# Side-chain swaps in a minibinder against a putative dCTPase

The target, a putative dCTPase or one domain of it: MNGQQAQRIEKEAKMSPANDKLTEMYDMQTKLDQRIITERGIAKTVDEWVVGLTIAMESEIDEIRREVSWKWWKNPKPIDQEALQGEVIDMWHFLLSLSRTVGLTPNDIHRIYMEKNAENHARQSGTSEKDGYSLCQK

The starting binder, 84 residues long: GERERYLTRQVRRRAEAFYRFDSKRHGPEHGLAGYQEIEQAVDAGDPARAIAALARFVRTHLPPDELVFNAADKIVRNLRDDLQ

Structure prediction before any mutation:
Amino acid sequence: MNGQQAQRIEKEAKMSPANDKLTEMYDMQTKLDQRIITERGIAKTVDEWVVGLTIAMESEIDEIRREVSWKWWKNPKPIDQEALQGEVIDMWHFLLSLSRTVGLTPNDIHRIYMEKNAENHARQSGTSEKDGYSLCQK
Amino acid sequence: GERERYLTRQVRRRAEAFYRFDSKRHGPEHGLAGYQEIEQAVDAGDPARAIAALARFVRTHLPPDELVFNAADKIVRNLRDDLQ
């Protein structure tokens, strides 16, 4: 117990959110969101924010898709790399807003991502303890 | 054919999201008739009719000065372009 507790405390102390890029982006998005909320007098429930933000993200997925030649009934077109990258960054903006809306902090995002990433590697190697639903082509 | 099935499937998915938004704010009866109009067009396999019904839903039920309207309007516009 004491050794595990000390190790956990040391790990938490080493994870400083103050100067990492994720925290910076999260904080800047929070400032933008708060400015818009204040200037427009927005009052929404968490449910309303989640549905609205996910609809916005669906629109952004559509914009990303349109930057590549995905329509099988049309001739291919060259990729505008700058435009494509810009649409992906727009998705990041919505994802940060959504993360804050559902109560994730930058530390939560990092911790949970690392947990899920480790599990995904275990599944790829066949060492996961989760019951396998057949790998679905759905 | 395949394009038309894809387009009607996309309309159905978008309509479900828009109706969910409207229902969370105003209750399930508020947009039900508009949602059913969209479902009927989708079930008929008529993408032009389905997209038009989706557009009416957006204009009628979504709040015009909020992010969700701008996103929904763009989605409808893109679906119209895809039909061409």

The target site is mostly helical. Val51, Gly52, Ile55, Ala56 and Phe94 form a nonpolar patch, beside Ser59 and the acidic Glu58, Glu60, Asp62 and Glu63. On one side lie Arg40, Lys44, Asp47 and Glu48; on the other, Arg66 and a loop bearing Trp70, Lys71, Trp72 and Trp73.

All structures and binding outcomes here are predictions from modeled complexes, not measurements. Each design swaps binder residues in the template, the best design so far, and is compared with it.

## Lys24 to Leu

According to the prediction, the Lys24 to Leu variant binds far better than the starting binder, which has no reliable placement. Leu24, in helix 1, rests against target Asp47 and Val51, and probably suits the valine better than a charged lysine does. This design becomes the template.

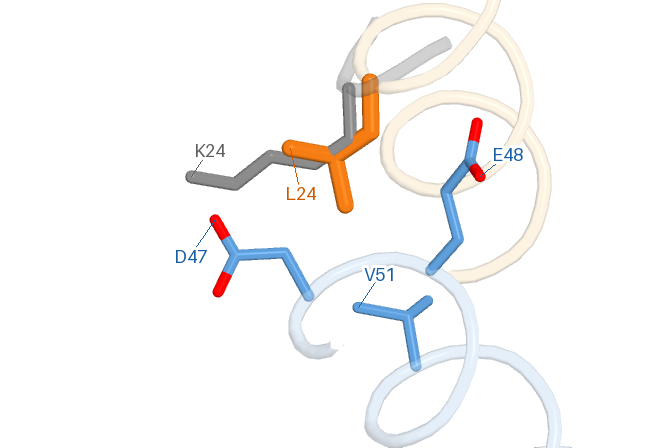
Lys24 to Leu beside target Asp47, Glu48 and Val51, with the old side chain gray, the new one orange and target residues blue. Dashes in these pictures mark polar contacts in a single prediction; the discussion ignores those that don't recur across predictions.

## Arg3 to Tyr, Arg14 to Thr, Ala17 to Phe

For predicted binding, these helix 1 swaps are severely detrimental. In the template, Arg3 lies against target Trp73, Arg14 pairs with target Glu58, and Ala17 meets target Ile55. Phenylalanine may crowd that last contact, but the variant cannot be placed reliably, so the cause is uncertain.

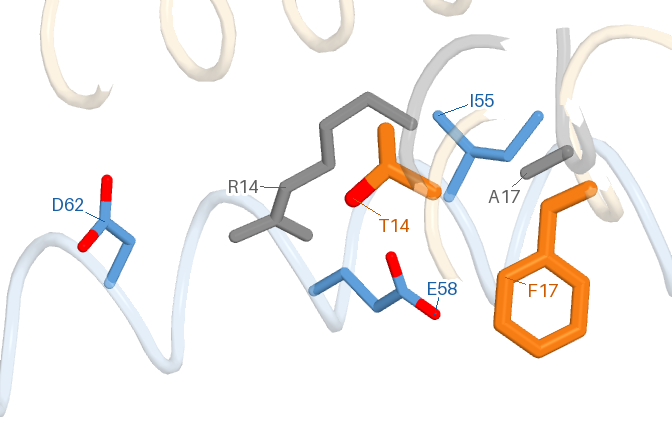
Ala17 to Phe and Arg14 to Thr, with target Ile55, Glu58 and Asp62.

## Ala17 to Ile, Phe18 to Tyr, Asp82 to Gln

These swaps in the binding region strongly disfavor modeled binding. Ala17 and Phe18, both against target Ile55, grow larger, while Asp82 in helix 4 loses the charge that pairs with target Arg66 and Lys71. Again no dependable complex emerges to separate the effects.

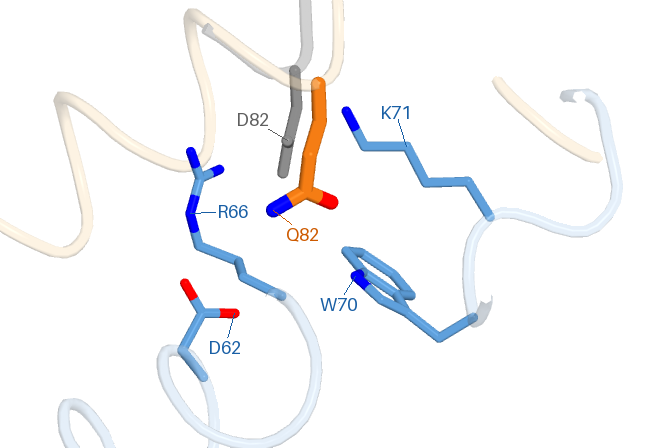
Asp82 to Gln, with target Asp62, Arg66, Trp70 and Lys71.

## Arg14 to Tyr, Lys74 to Arg, Arg80 to Gln

This combination is favorable for predicted binding and becomes the template. In helix 4, Lys74 merely leans on target Glu63, whereas Arg74 bridges target Glu60 and Glu63 and hydrogen-bonds to Ser59, as its broad guanidinium group allows. Tyr14 gives up the salt bridge to target Glu58, which binder Arg13 takes over, and escapes the like charge of target Arg65. Position 80 makes no lasting contact.

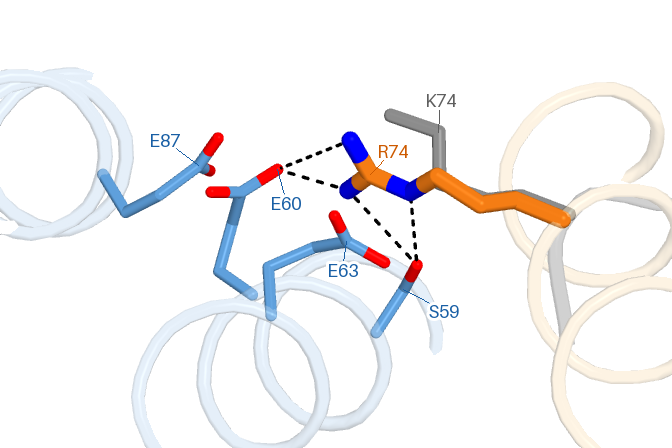
Lys74 to Arg, with target Ser59, Glu60, Glu63 and Glu87.

## Leu67 to Phe, Val68 to Tyr, Arg74 to Gln

Once these helix 4 swaps are introduced, the modeled interaction weakens sharply, and the template stays. Position 67 shifts from target Ala56 and Phe94 to Ile55. Position 68 leaves target Gly52 and Ile55 for Asp33, Ile36 and Trp49, suggesting that tyrosine is too large for valine's place. Gln74 hydrogen-bonds to target Glu63 but cannot form salt bridges.

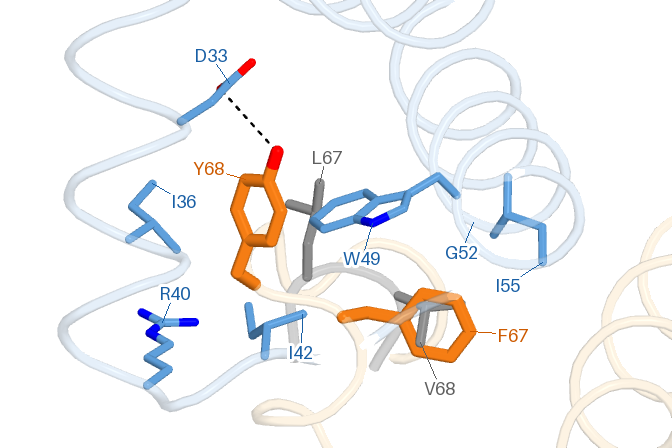
Val68 to Tyr and Leu67 to Phe, with the old binder laid onto the new pose, near target Ile36, Trp49, Gly52 and Ile55.

## Tyr6 to Glu, Glu66 to Ser, Arg74 to Phe

The prediction has this variant binding far worse than the template. Tyr6 in helix 1 nestles among target Trp70, Trp72 and Trp73, while Glu6 retains only Trp72. Ser66 loses the salt bridge to target Lys44, and Phe74 only grazes target Ser59. Both aromatic packing and charge pairing suffer.

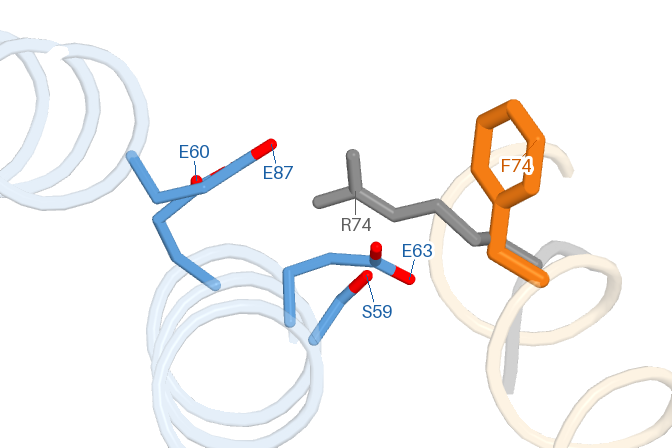
Arg74 to Phe, with target Ser59, Glu60, Glu63 and Glu87.

## Leu79 to Ile, Asp82 to Glu

As far as predicted binding goes, this conservative helix 4 pair is highly detrimental. Ile79 loses a marginal contact with target Arg66, and binder Tyr6 slips off target Trp72, but Glu82 keeps the salt bridges to target Arg66 and Lys71. These small changes do not explain so large a loss.

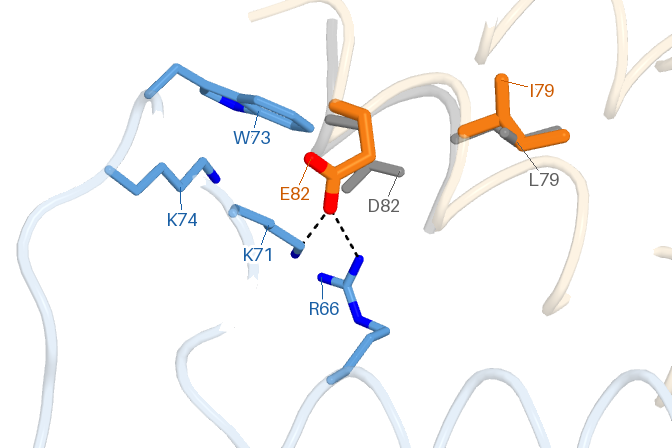
Asp82 to Glu and Leu79 to Ile, with target Arg66, Lys71, Trp73 and Lys74.

## Arg74 to His

Arg74 to His, within the binding region, disfavors computed binding. Histidine hydrogen-bonds to target Glu63 but loses the salt bridges and the bond to target Ser59. Since the swap stands alone, it shows arginine's value here, probably a matter of both reach and charge.

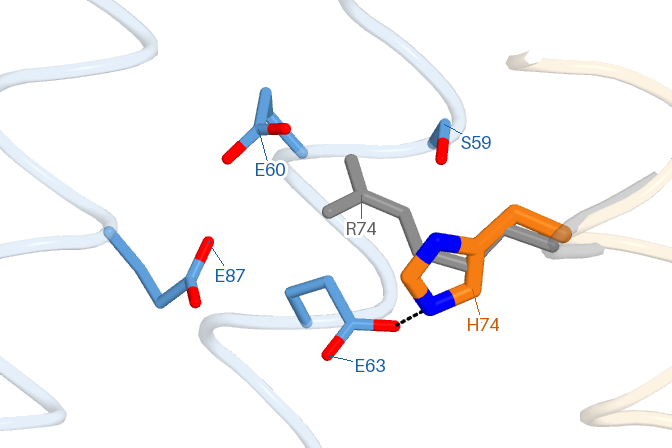
Arg74 to His, with target Ser59, Glu60, Glu63 and Glu87.

## Glu66 to Gln, Ala71 to Arg, Arg74 to Ala

This set is unfavorable for predicted binding. Arg71, in helix 4, takes over the bonds to target Ser59 and Glu60, but Ala74 leaves target Glu63 behind. Gln66 trades its salt bridge with target Lys44 for a backbone hydrogen bond, and binder Leu67 loses its packing. The relocated arginine apparently cannot cover these losses.

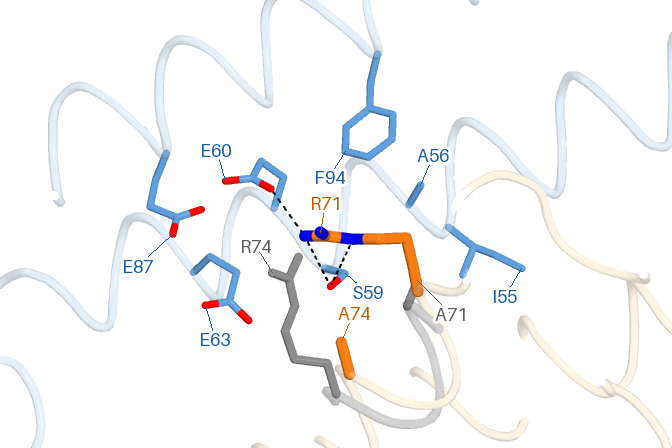
Ala71 to Arg and Arg74 to Ala, with target Ala56, Ser59, Glu60, Glu63 and Phe94.

## Phe21 to Leu, Asp65 to Ser, Arg74 to Glu

With these swaps in place, the computed interaction weakens greatly. Leu21 in helix 1 still meets target Val51, and Ser65 in the loop keeps a backbone hydrogen bond to target Arg40. Glu74, however, sets a negative charge beside target Glu63, making repulsion a likely contributor.

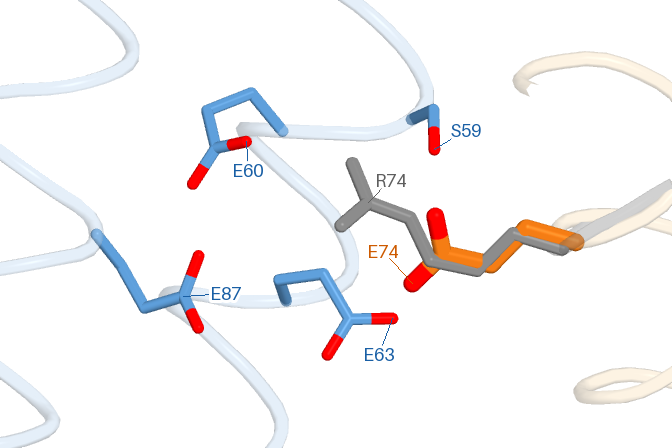
Arg74 to Glu, with target Ser59, Glu60, Glu63 and Glu87.

## Arg25 to Val, Asp65 to Leu, Ile75 to Leu

This variant is predicted to bind worse than the template. Val25 in helix 1 touches target Glu48 without arginine's salt bridge, and Leu65 loses the hydrogen bond to target Arg40. Leu75 spreads from target Ser59 to Glu58 and Asp62, but nonpolar contact with acids is probably poor compensation.

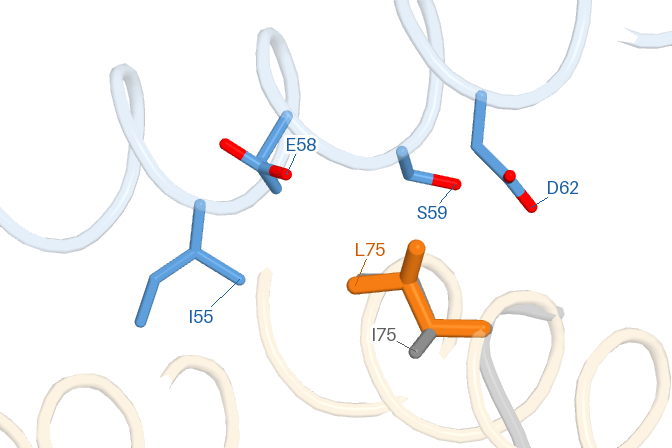
Ile75 to Leu, with target Ile55, Glu58, Ser59 and Asp62.

## Ala71 to Lys

For modeled binding, Ala71 to Lys is about neutral and is not kept. Lysine extends along target Ala56, Ser59 and Phe94 and pairs with Glu60. Binder Arg74 meanwhile loses target Ser59 and Glu60, so the two cations seem to compete for partners.

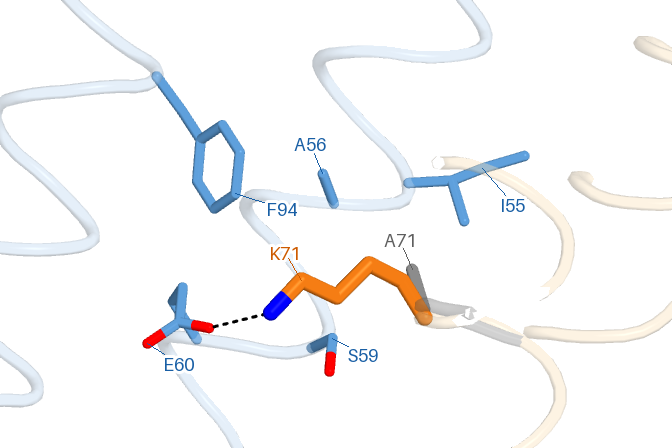
Ala71 to Lys, with target Ile55, Ala56, Ser59, Glu60 and Phe94.

## Glu66 to Tyr, Leu67 to Val

These neighboring swaps disfavor predicted binding. Tyr66 lies against target Ile36, Arg40 and Ile42, while the salt bridge to target Lys44 passes to binder Asp65. Val67 loses target Phe94 and only brushes Ala56, suggesting that it is too short.

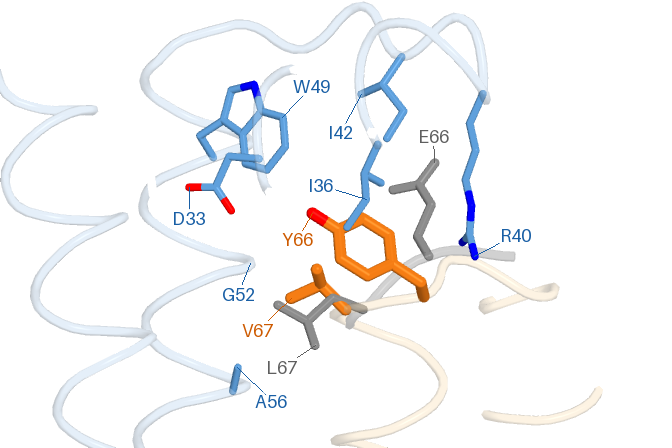
Glu66 to Tyr and Leu67 to Val, with target Ile36, Arg40, Ile42, Gly52 and Ala56.

## Phe21 to Tyr, Leu24 to Arg

This pair is very unfavorable for computed binding. Tyr21 retains its packing and adds a hydrogen bond to target Lys44. Arg24 gains a salt bridge to target Asp47 but abandons Val51. As with the original lysine, a cation here seems a poor substitute for nonpolar contact.

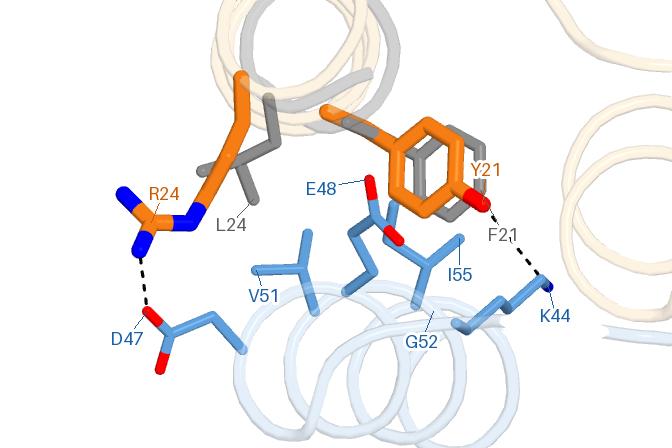
Phe21 to Tyr and Leu24 to Arg, with target Lys44, Asp47, Val51 and Ile55.

## Ala17 to Ser, His30 to Asp, Ala71 to Met

Once these swaps are made, the predicted interaction strengthens, giving a new template. Ser17 stays against target Ile55 and adds a hydrogen bond to Glu58. Ala71 touches target Ile55 and Ala56; Met71 reaches across Ala56, Ser59 and Phe94, with a backbone hydrogen bond to Ser59. Being uncharged, it presumably avoids competing with binder Arg74. Position 30, in helix 2, stays off the interface.

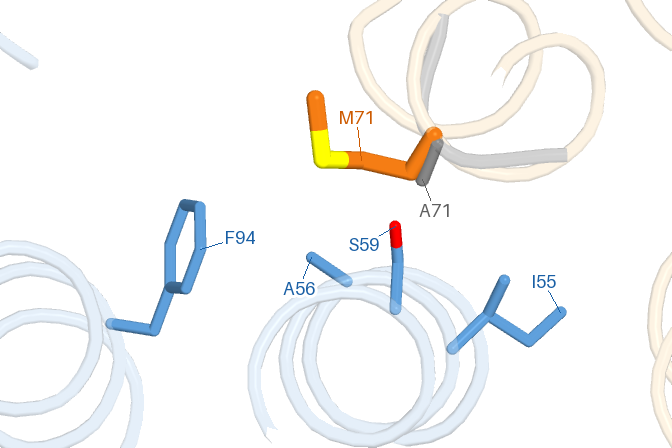
Ala71 to Met, with target Ile55, Ala56, Ser59 and Phe94.

## Arg3 to Ser, Arg20 to Lys, Phe21 to Tyr

According to the prediction, this variant binds much like the template, which stays. Ser3 still meets target Trp73, Lys20 still meets target Val51, and Tyr21 again bonds to target Lys44. The apparent tolerance of Tyr21 points toward Arg24 in the earlier loss.

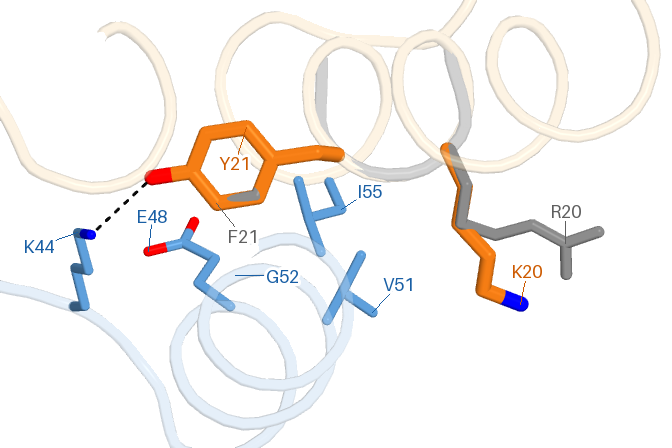
Phe21 to Tyr and Arg20 to Lys, with target Lys44, Glu48, Val51 and Ile55.

## His26 to Arg, Met71 to Ala

In terms of predicted binding, this pair is detrimental. Ala71 falls short of target Ser59 and Phe94, and binder Phe21 and Arg25 lose target Glu48. Position 26 in helix 1 makes no lasting contact, so methionine's removal is the likelier cause.

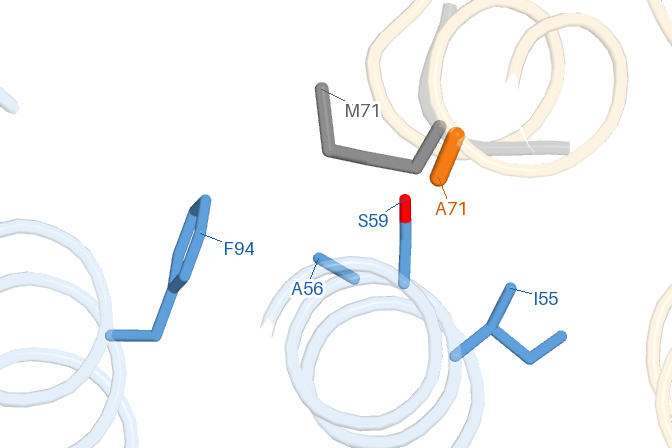
Met71 to Ala, with target Ile55, Ala56, Ser59 and Phe94.

## Val42 to Ala, Pro64 to Asp

These swaps favor modeled binding and are carried forward. Neither position 42 in helix 2 nor position 64 in the loop holds a contact with the target, before or after, so the interface does not explain the gain.

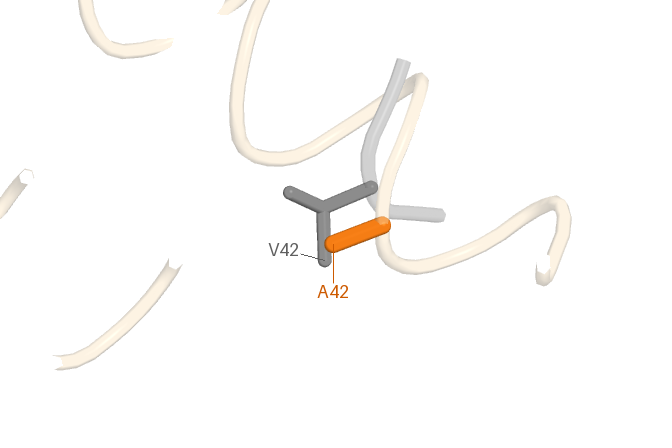
Val42 to Ala, with no target residue close enough to be drawn.

## Leu67 to Phe

Leu67 to Phe is about neutral for predicted binding and is not kept. Leucine here touches target Ala56, and the ring adds Leu53 and Phe94 without clear benefit. Phe67 was therefore probably not the main fault when combined with Tyr68 and Gln74.

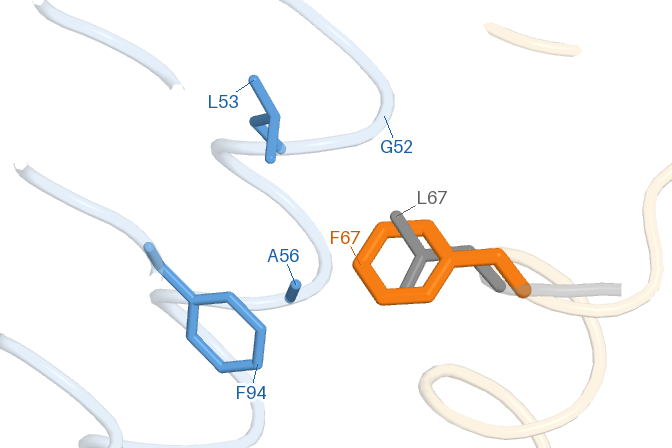
Leu67 to Phe, with target Gly52, Leu53, Ala56 and Phe94.

## What the target wants from a binder

The best design carries Tyr14, Ser17, Leu24, Asp30, Ala42, Asp64, Met71, Arg74 and Gln80. It has a confidently modeled interface and is predicted to bind far better than the starting binder.

Its sequence: GERERYLTRQVRRYAESFYRFDSLRHGPEDGLAGYQEIEQAADAGDPARAIAALARFVRTHLPDDELVFNMADRIVRNLQDDLQ

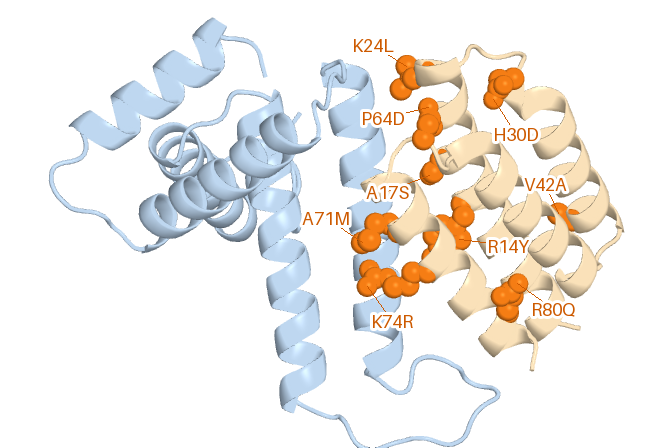
The final complex, with the target pale blue, the binder pale orange and side chains that differ from the start as orange spheres.

The predictions favor nonpolar cover for the target surface from Val51 to Ala56: leucine at binder position 24, aromatic rings at 18 and 21, valine at 68, leucine or phenylalanine at 67, and methionine at 71. A small residue such as serine suits position 17, beside target Ile55 and Glu58.

Around this core they favor complementary charges, most clearly Arg74 against target Ser59, Glu60 and Glu63. In the final model, binder Arg25 also pairs with target Glu48, Asp65 with target Lys44, Glu66 with target Arg40, and Asp82 with target Arg66 and Lys71. Binder Tyr6 engages the target's tryptophan loop.

The predictions argue against a cation at 24 and against replacing Arg74. Less certainly, because these swaps come only in groups, they discourage bulk at 17 or 68 and a shorter side chain at 67.